The target is the cystatin-like cysteine protease inhibitor EPIC2B, from Peronosporaceae.

Target sequence: MSFLRPTLALLAVTALVTTSAQLNGYSKKEVTPEDTELLQKAQSNVSAYNSDVTSRICYLKVDSLETQVVSGENYKFHVSGCSVNSDKELGGCANQNCESSKYDIVIYSQSWTNTLKVTSITPAN

Starting nanobody (VHH), numbered sequentially along the chain: QLQLVESGGGLVQAGGSMRLSCAASRNSGVEYEGWHRQAPGKQRELVAKISDGGTDYADSVKGRFTISRDNTKNTVYLQMNSLKVEDTAVYYCAARETETNMYYWGQGTQVTVSS

Co-folded model of the target and the binder:
């Protein structure tokens, strides 16, 4: 008679990447090609802006991205960017040497209705 | 700004082969993502992805398409074999500029597969 030793099976817990701090119901997200395209499509297009959004910036880089699930999705892009004087200058900055500041750009997306709106552009710290 | 240039597209008969290339405007600070395609009237879809962890493919191309990278030429390739009419699309490469954390697309190259 031989006894088989029980093998200790270590249960692998598939942990979601949840180490990002949740701020106001937002979770950190890695930027993807689709996120960059969403930013460019919305923020460079003044027709996508809610009427109370009056800030006009171009962005030099995306410092980070957070998303919030609503009926659709809010994208909060933390960018380094510059104030601009023309709607034609929205999007990525043509002048890479502009004096940059931090901004938060909030874009609402609801893919099943093809809704894309810039709902906020605010200075950040 | 990072620029990507696709080449190698054109007209090919069904069952044929074609190789696409994507070259970045600089060698450093670039992380290739892979290839996407957009057929007429459809959304752009991922075709093939490349990373340090390996490669991944859309189910519709698995076993027929191969993504590869030549680091000495800073170029990513898509080898397309056993082409089908359904593979007709504009093919785009995508890459991330690491300093700005933004992705860029090439202008695209047309692939047309005739029956």
């Amino acid at each position: 008679m031989s006894f088989l030793r029980p093998t200790l099976a270590l249960l692998a817990v598939t942990a979601l990447v949840t180490t990002s701090a949740q701020l106001n119901g937002y979770s950190k997200k890695e930027v993807t090609p689709e996120d960059t395209e969403l930013l460019q499509k919305a923020q460079s297009n003044v027709s996508a802006y809610n009427s109370d959004v009056t800030s006009r910036i171009c962005y030099l880089k995306v410092d980070s991205l957070e998303t919030q699930v609503v009926s659709g999705e809010n994208y909060k892009f933390h960018v380094s960017g510059c104030s601009v004087n023309s709607d034609k200058e929205l999007g990525g900055c043509a002048n890479q040497n502009c004096e940059s500041s931090k901004y938060d750009i909030v874009i609402y997306s609801q893919s099943w209705t093809n809704t894309l709106k810039v709902t906020s552009i605010t200075p950040a710290n | 700004q990072l620029q990507l240039v696709e080449s190698g597209g054109g007209l090919v008969q069904a069952g044929g082969s074609m190789r696409l290339s994507c070259a970045a405007s600089r060698n450093s600070g670039v992380e290739y993502e892979g290839w996407h395609r957009q057929a007429p009237g459809k959304q752009r879809e991922l075709v093939a992805k490349i990373s340090d962890g390996g490669t991944d493919y859309a189910d519709s191309v698995k076993g027929r398409f191969t993504i590869s990278r030549d680091n000495t030429k800073n170029t990513v390739y898509l080898q397309m074999n056993s082409l089908k009419v359904e593979d007709t699309a504009v093919y785009y490469c995508a890459a991330r500029e690491t300093e700005t954390n933004m992705y860029y697309w090439g202008q695209g190259t047309q692939v047309t597969v005739s029956s």

All structures and binding effects described here are computed rather than measured.

## Design 1: A94I+Y103M

A94I+Y103M probably leaves the binder holding the target far less tightly than the starting design does, so the start remains the current lead. In the lead's CDR3, Ala94 touches target Pro33, while Tyr103 lies against target Val31, Thr32 and Pro33 and hydrogen-bonds through its backbone to Thr36. The variant cannot be placed reliably on the target. Isoleucine may crowd the proline, and methionine lacks the flat ring that suits it.

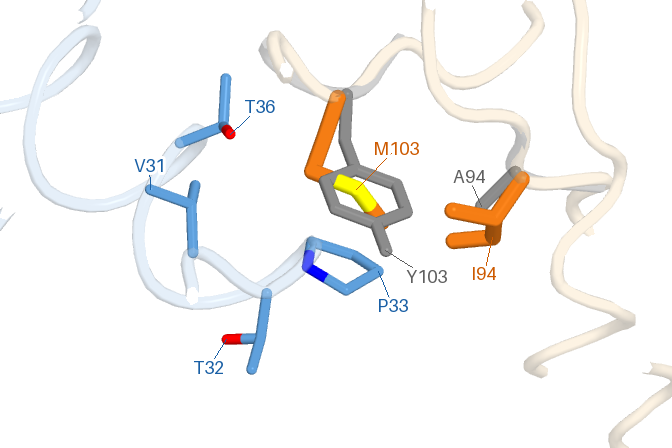
Y103M and A94I laid onto the lead's pose, with old side chains gray, new ones orange, and target Val31, Thr32, Pro33 and Thr36 blue. Each close-up shows one of several predicted models, with close polar atoms joined by dashes; a bond that most other predictions lack is treated as absent in the text.

## Design 2: A94K+T100D

Under A94K+T100D, the interface is expected to become much weaker. The lead's Thr100 rests against target Lys61 and shares a backbone hydrogen bond with target Val62. Aspartate could in principle pair with that lysine, but no dependable binding mode emerges. One possible cause is the long, charged side chain replacing the binder's small Ala94 beside target Pro33.

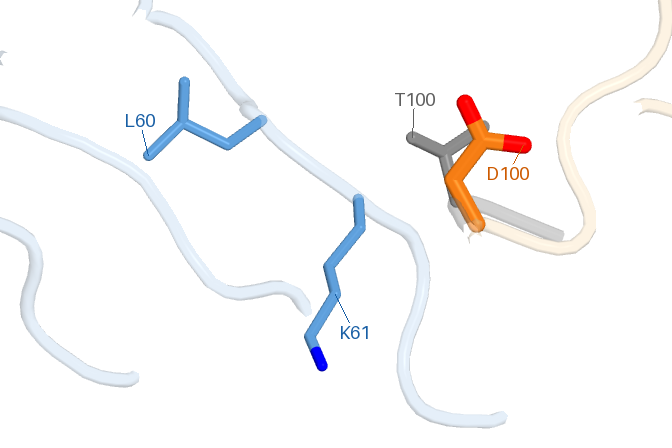
T100D laid onto the lead's pose, with target Leu60 and Lys61.

## Design 3: T100Q+Y103D

In silico, the affinity of T100Q+Y103D declines relative to the current lead. The binder adopts a different pose, in which both positions lose their old partners and Gln100 only grazes target Tyr108 and Gln110. Binder Asp103 touches target Asn50 and forms hydrogen bonds with Asn50, Ser51 and Lys117. It also sits near target Asp52, where repulsion between like charges may offset those bonds.

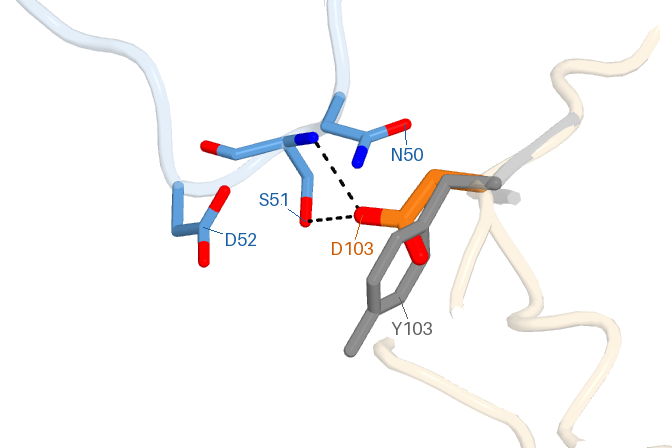
Y103D with the old binder laid onto the new pose, beside target Asn50, Ser51 and Asp52.

## Design 4: M102G+Y103T

When M102G+Y103T is introduced into the current lead, predicted binding is greatly weakened. Binder Met102 normally lies across target Thr36, Tyr59 and Val62. Glycine removes that side chain and loosens the loop, while threonine offers much less surface than Tyr103. Losing these neighbouring contacts could explain why the variant has no well-defined position on the target.

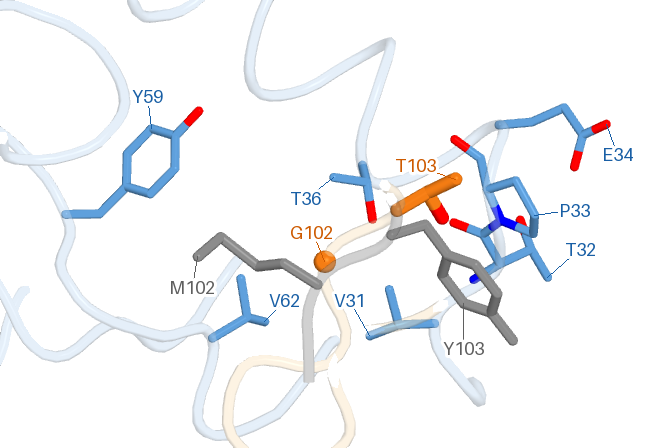
Y103T and M102G overlaid on the lead's pose, with target Val31, Pro33, Thr36, Tyr59 and Val62.

## Design 5: T100V+N101V

Checked in silico, T100V+N101V looks like a major downgrade. The lead's Asn101 touches target Val31 and hydrogen-bonds to the backbone of target Val62, which a valine side chain cannot do. No trustworthy complex is obtained. Valine is close to Thr100 in shape, so position 101 is the likelier culprit, though neither change is tested alone.

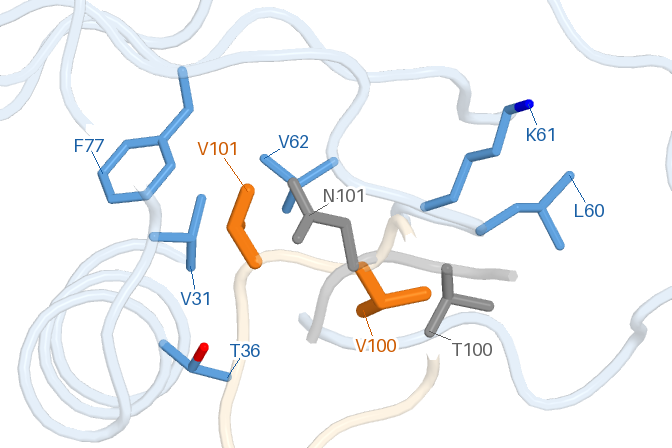
N101V and T100V set onto the lead's pose, near target Val31, Lys61 and Val62.

## Design 6: N101F+Y103R

N101F+Y103R is predicted to leave the binder gripping the target far less tightly. The variant's placement is uncertain, so any explanation rests on the lead's contacts. Phenylalanine cannot reproduce Asn101's hydrogen bond to target Val62, and arginine brings a flexible, charged group to where Tyr103 covers target Val31 through Pro33.

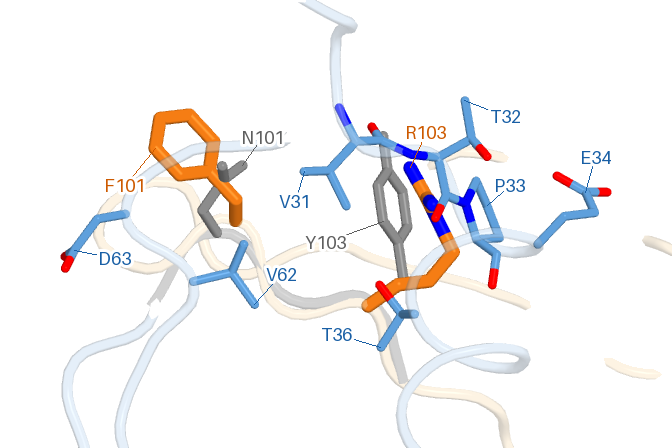
Y103R and N101F laid onto the lead's pose, with target Val31, Thr32, Pro33 and Val62.

## Design 7: N101V+M102S

Under N101V+M102S, the modelled interface becomes much weaker. Binder Tyr103 is retained, yet no reliable arrangement is found, which suggests that the tyrosine is not sufficient by itself. The changes put a nonpolar group where the lead bonds to the backbone of target Val62, and a small polar one where it makes hydrophobic contact with target Tyr59.

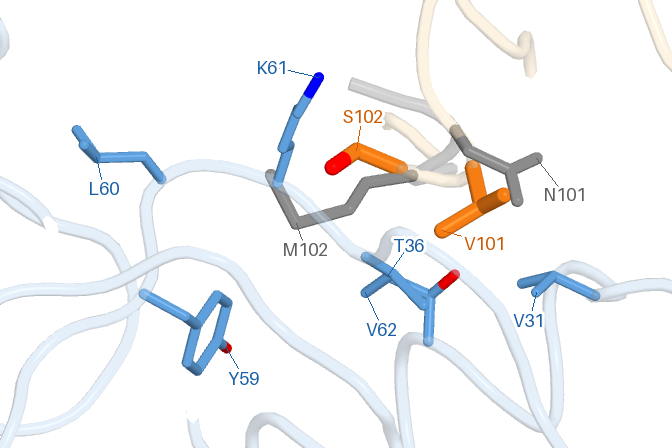
N101V and M102S overlaid on the lead's pose, with target Val31, Thr36, Tyr59 and Val62.

## Design 8: M102T+Y103A

The computed affinity of M102T+Y103A falls far below that of the current lead. Both binder side chains get shorter, and the complex is no longer predicted with confidence. Threonine probably cannot match methionine's reach toward target Tyr59, while alanine would leave much of target Val31, Thr32 and Pro33 uncovered.

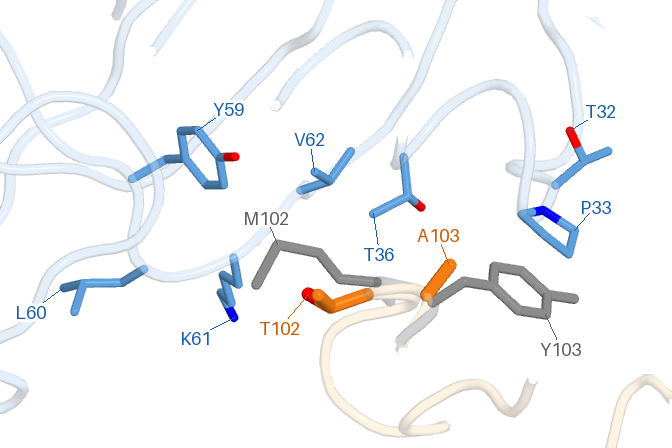
Y103A and M102T set onto the lead's pose, near target Thr32, Pro33, Thr36 and Tyr59.

## Design 9: N101R+Y103A

Introducing N101R+Y103A into the current lead sharply weakens predicted binding. Arginine can donate hydrogen bonds, but it is probably too long to meet the backbone of target Val62 as binder Asn101 does. Alanine meanwhile removes the ring lying against target Pro33. The variant has no convincing bound structure against which to check either idea.

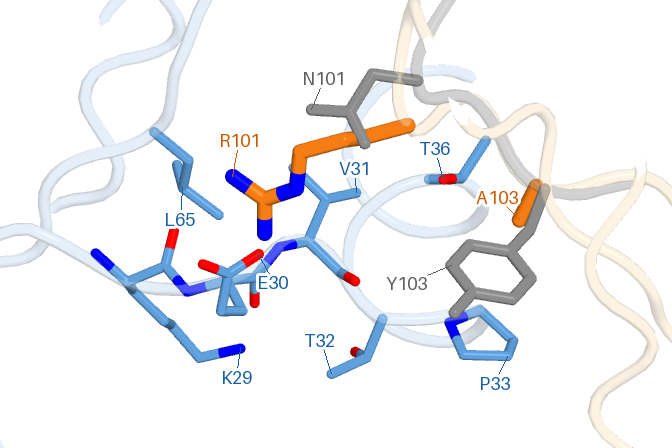
Y103A and N101R laid onto the lead's pose, with target Glu30, Val31, Thr32 and Pro33.

## Design 10: N101L+Y103R

By computation, N101L+Y103R looks like a large step down. Leucine is about the size of binder Asn101 but has no amide to offer target Val62, and arginine may be a poor substitute for tyrosine against target Pro33. The binding mode is unresolved, and either change could be responsible.

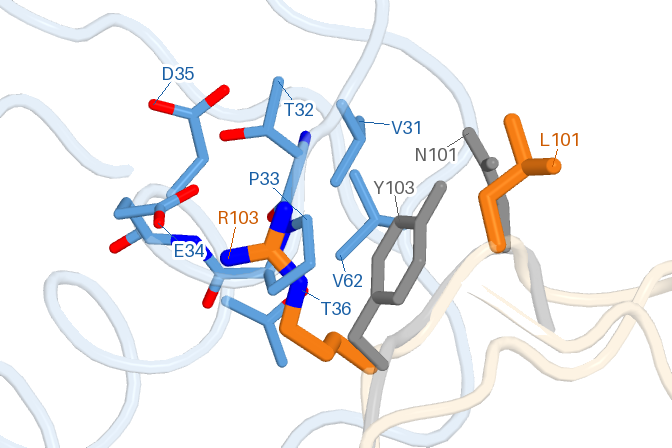
Y103R and N101L overlaid on the lead's pose, with target Val31, Pro33, Thr36 and Val62.

## Design 11: A94F+Y103Q

With A94F+Y103Q, the binder is expected to hold the target far less tightly. Both original residues touch target Pro33, and the variant finds no secure placement. Adding a ring at binder position 94 does not appear to compensate for removing one at 103, perhaps because the space around Ala94 is too small.

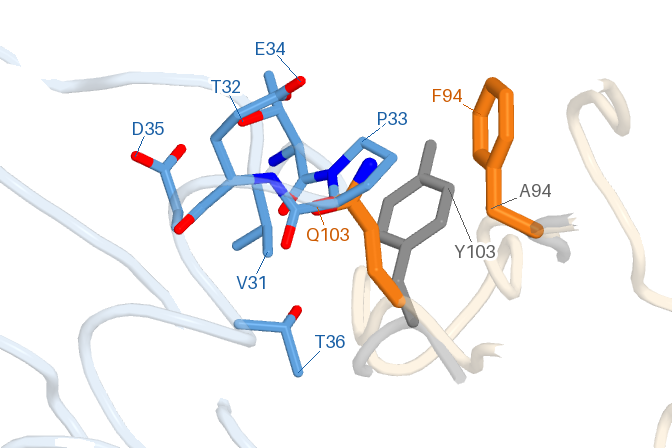
Y103Q and A94F set onto the lead's pose, beside target Val31 through Thr36.

## Design 12: N101F+Y103I

Under N101F+Y103I, the predicted interface becomes far weaker. Both new side chains are hydrophobic, yet no credible complex results. Nonpolar surface alone seems unable to replace binder Asn101's hydrogen bond to target Val62 together with the broad fit of Tyr103 over target Val31 through Pro33.

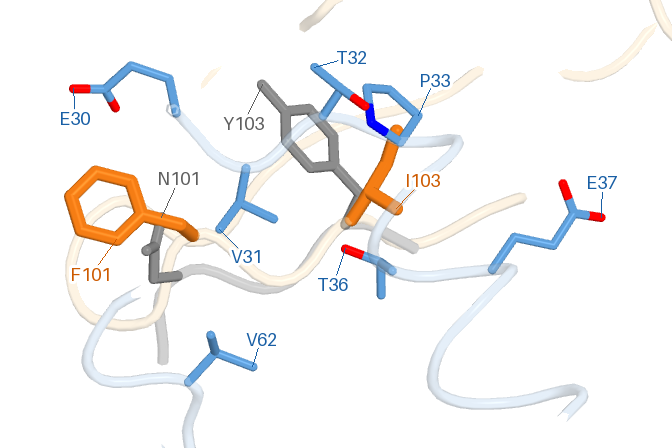
Y103I and N101F laid onto the lead's pose, with target Val31, Thr32, Pro33 and Val62.

## Design 13: E33D+N101L

In silico, the affinity of E33D+N101L drops steeply relative to the current lead. Binder Glu33, in CDR1, touches target Pro33, and aspartate keeps its charge on a shorter side chain. Leucine at 101 gives up the hydrogen bond to target Val62. That is chemically the more drastic change and may be why the variant cannot be positioned with any certainty.

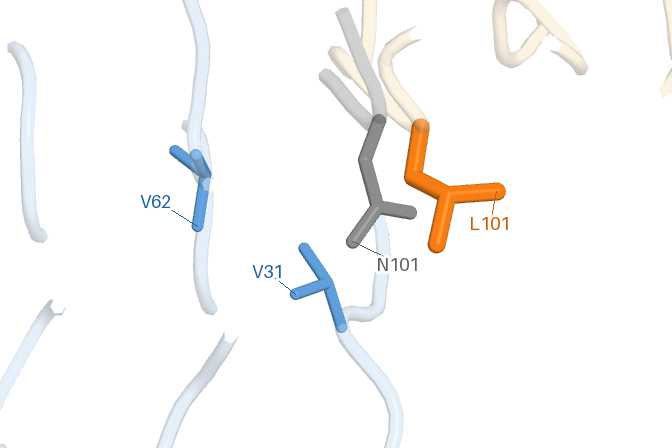
N101L overlaid on the lead's pose, with target Val31 and Val62.

## Design 14: T100W+Y103Q

When T100W+Y103Q enters the current lead, modelled binding is greatly weakened, and the starting design stays ahead. Binder Thr100's bond to target Val62 uses only backbone atoms, but a bulky tryptophan beside target Lys61 could push the chains apart. Glutamine also removes the aromatic contact with target Pro33. No clear binding mode is available to separate these effects.

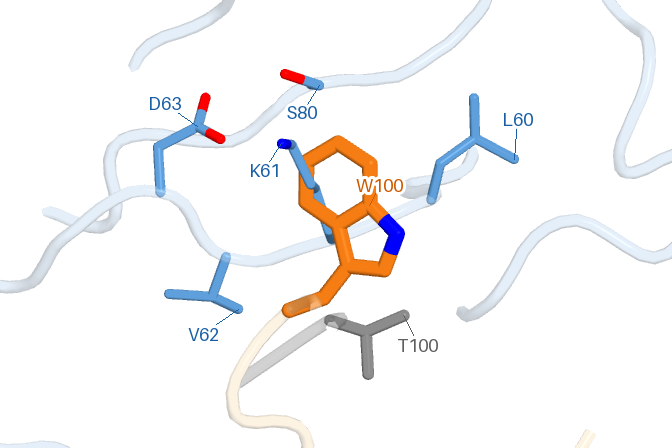
T100W set onto the lead's pose, near target Leu60, Lys61, Val62 and Asp63.

## Design 15: G53S+M102L

Checked in silico, G53S+M102L looks like a major upgrade, and both changes are carried forward in the new lead. Binder Leu102 meets target Thr36, Tyr59 and Val62, just as methionine did. Its branched, less flexible side chain may fill this largely nonpolar patch while giving up less freedom of motion.

Binder position 53, in CDR2, has no persistent contact with the target as either glycine or serine, although serine could stiffen that loop. The unchanged partners do not account for so large a gain, and neither change can be credited alone.

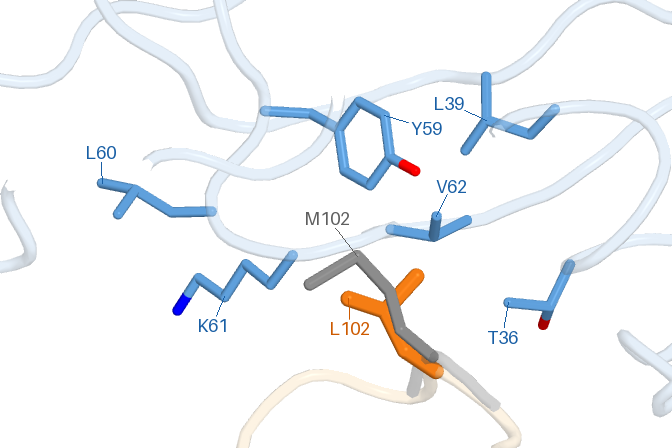
M102L among target Thr36, Leu39, Tyr59, Leu60, Lys61 and Val62.

## Design 16: Y32F+E33D

Y32F+E33D is predicted to leave the binder holding the target more tightly, and this design, which keeps G53S+M102L, becomes the current lead. Binder position 32 loses a hydroxyl and makes no lasting target contact before or after. Binder Asp33 touches target Pro33 as glutamate did, while Leu102 loses its contact with target Val62.

These contacts do not explain the gain, which might reflect a subtle adjustment of CDR1. Because E33D is tolerated here, N101L is the more plausible cause of the decline in design 13, though the backgrounds differ.

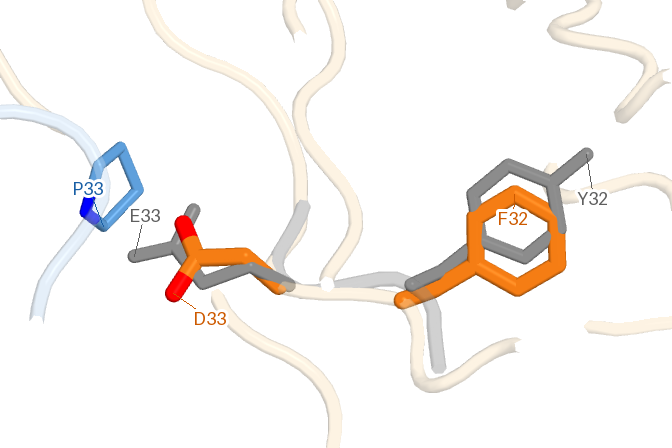
E33D and Y32F in the binder, shown with target Pro33.

## Design 17: N101D+Y103N

Under N101D+Y103N, the interface is expected to become much weaker, so neither change is kept. In the current lead, Tyr103 has its original contacts plus a hydrogen bond to the backbone of target Val31, and asparagine is probably too short to supply them all. Aspartate matches binder Asn101 in shape but adds a charge and cannot donate a hydrogen bond, which may break the link to target Val62. The variant yields no reliable complex.

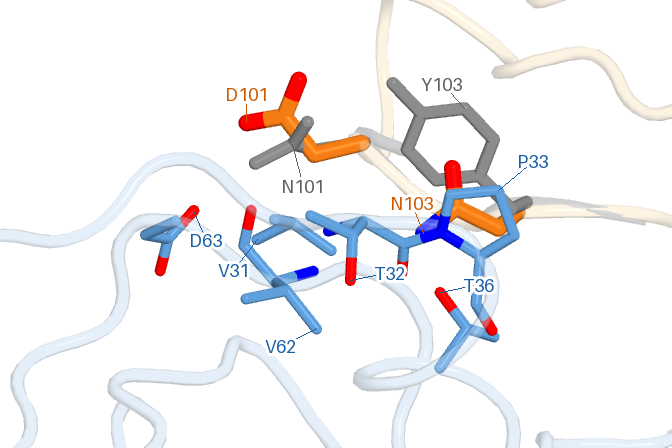
Y103N and N101D laid onto the lead's pose, with target Val31, Pro33, Thr36 and Val62.

## Best design and what the predictions favor

The best design overall is design 16, which carries Y32F+E33D+G53S+M102L. Its predicted binding is far better than that of the start, and its interface is modelled with confidence.

Final sequence: QLQLVESGGGLVQAGGSMRLSCAASRNSGVEFDGWHRQAPGKQRELVAKISDSGTDYADSVKGRFTISRDNTKNTVYLQMNSLKVEDTAVYYCAARETETNLYYWGQGTQVTVSS

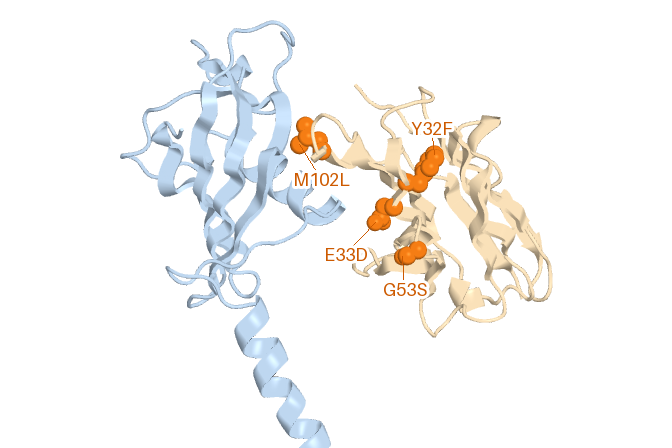
The whole final complex, with the target pale blue, the binder pale orange and the side chains that differ from the start as orange spheres.

The predictions favor a binder whose CDR3 bridges two parts of the target: the loop and helix from Val31 to Glu37, and the strand from Tyr59 to Val62. Target Pro33 is the focus of the first, surrounded by binder Asp33, Ala94, Tyr103 and Trp105. Nearby, target Glu37 forms a salt bridge with the binder's framework Arg44 and also touches Trp105. Those two framework residues are never varied, so their importance is untested.

In CDR3, the favored pattern is a small residue at 94, a compact threonine at 100 pairing its backbone with target Val62, and an asparagine at 101 that bonds to the same residue's backbone. Position 102 appears to need a medium-sized hydrophobic side chain against target Thr36 and Tyr59, with leucine in the best designs. Position 103 favors tyrosine, whose ring can cover the proline and whose hydroxyl can reach the target backbone. Outside CDR3, Phe32, Asp33 and Ser53 accompany the predicted gains, though their separate contributions are unknown.

The predictions argue against bulk at binder position 94, loss of the amide at 101, a small or polar residue at 102, and removal of the ring at 103. Because the changes come in pairs, each of these preferences is an inference. Together they favor conservative changes that preserve the shape and hydrogen bonds of CDR3.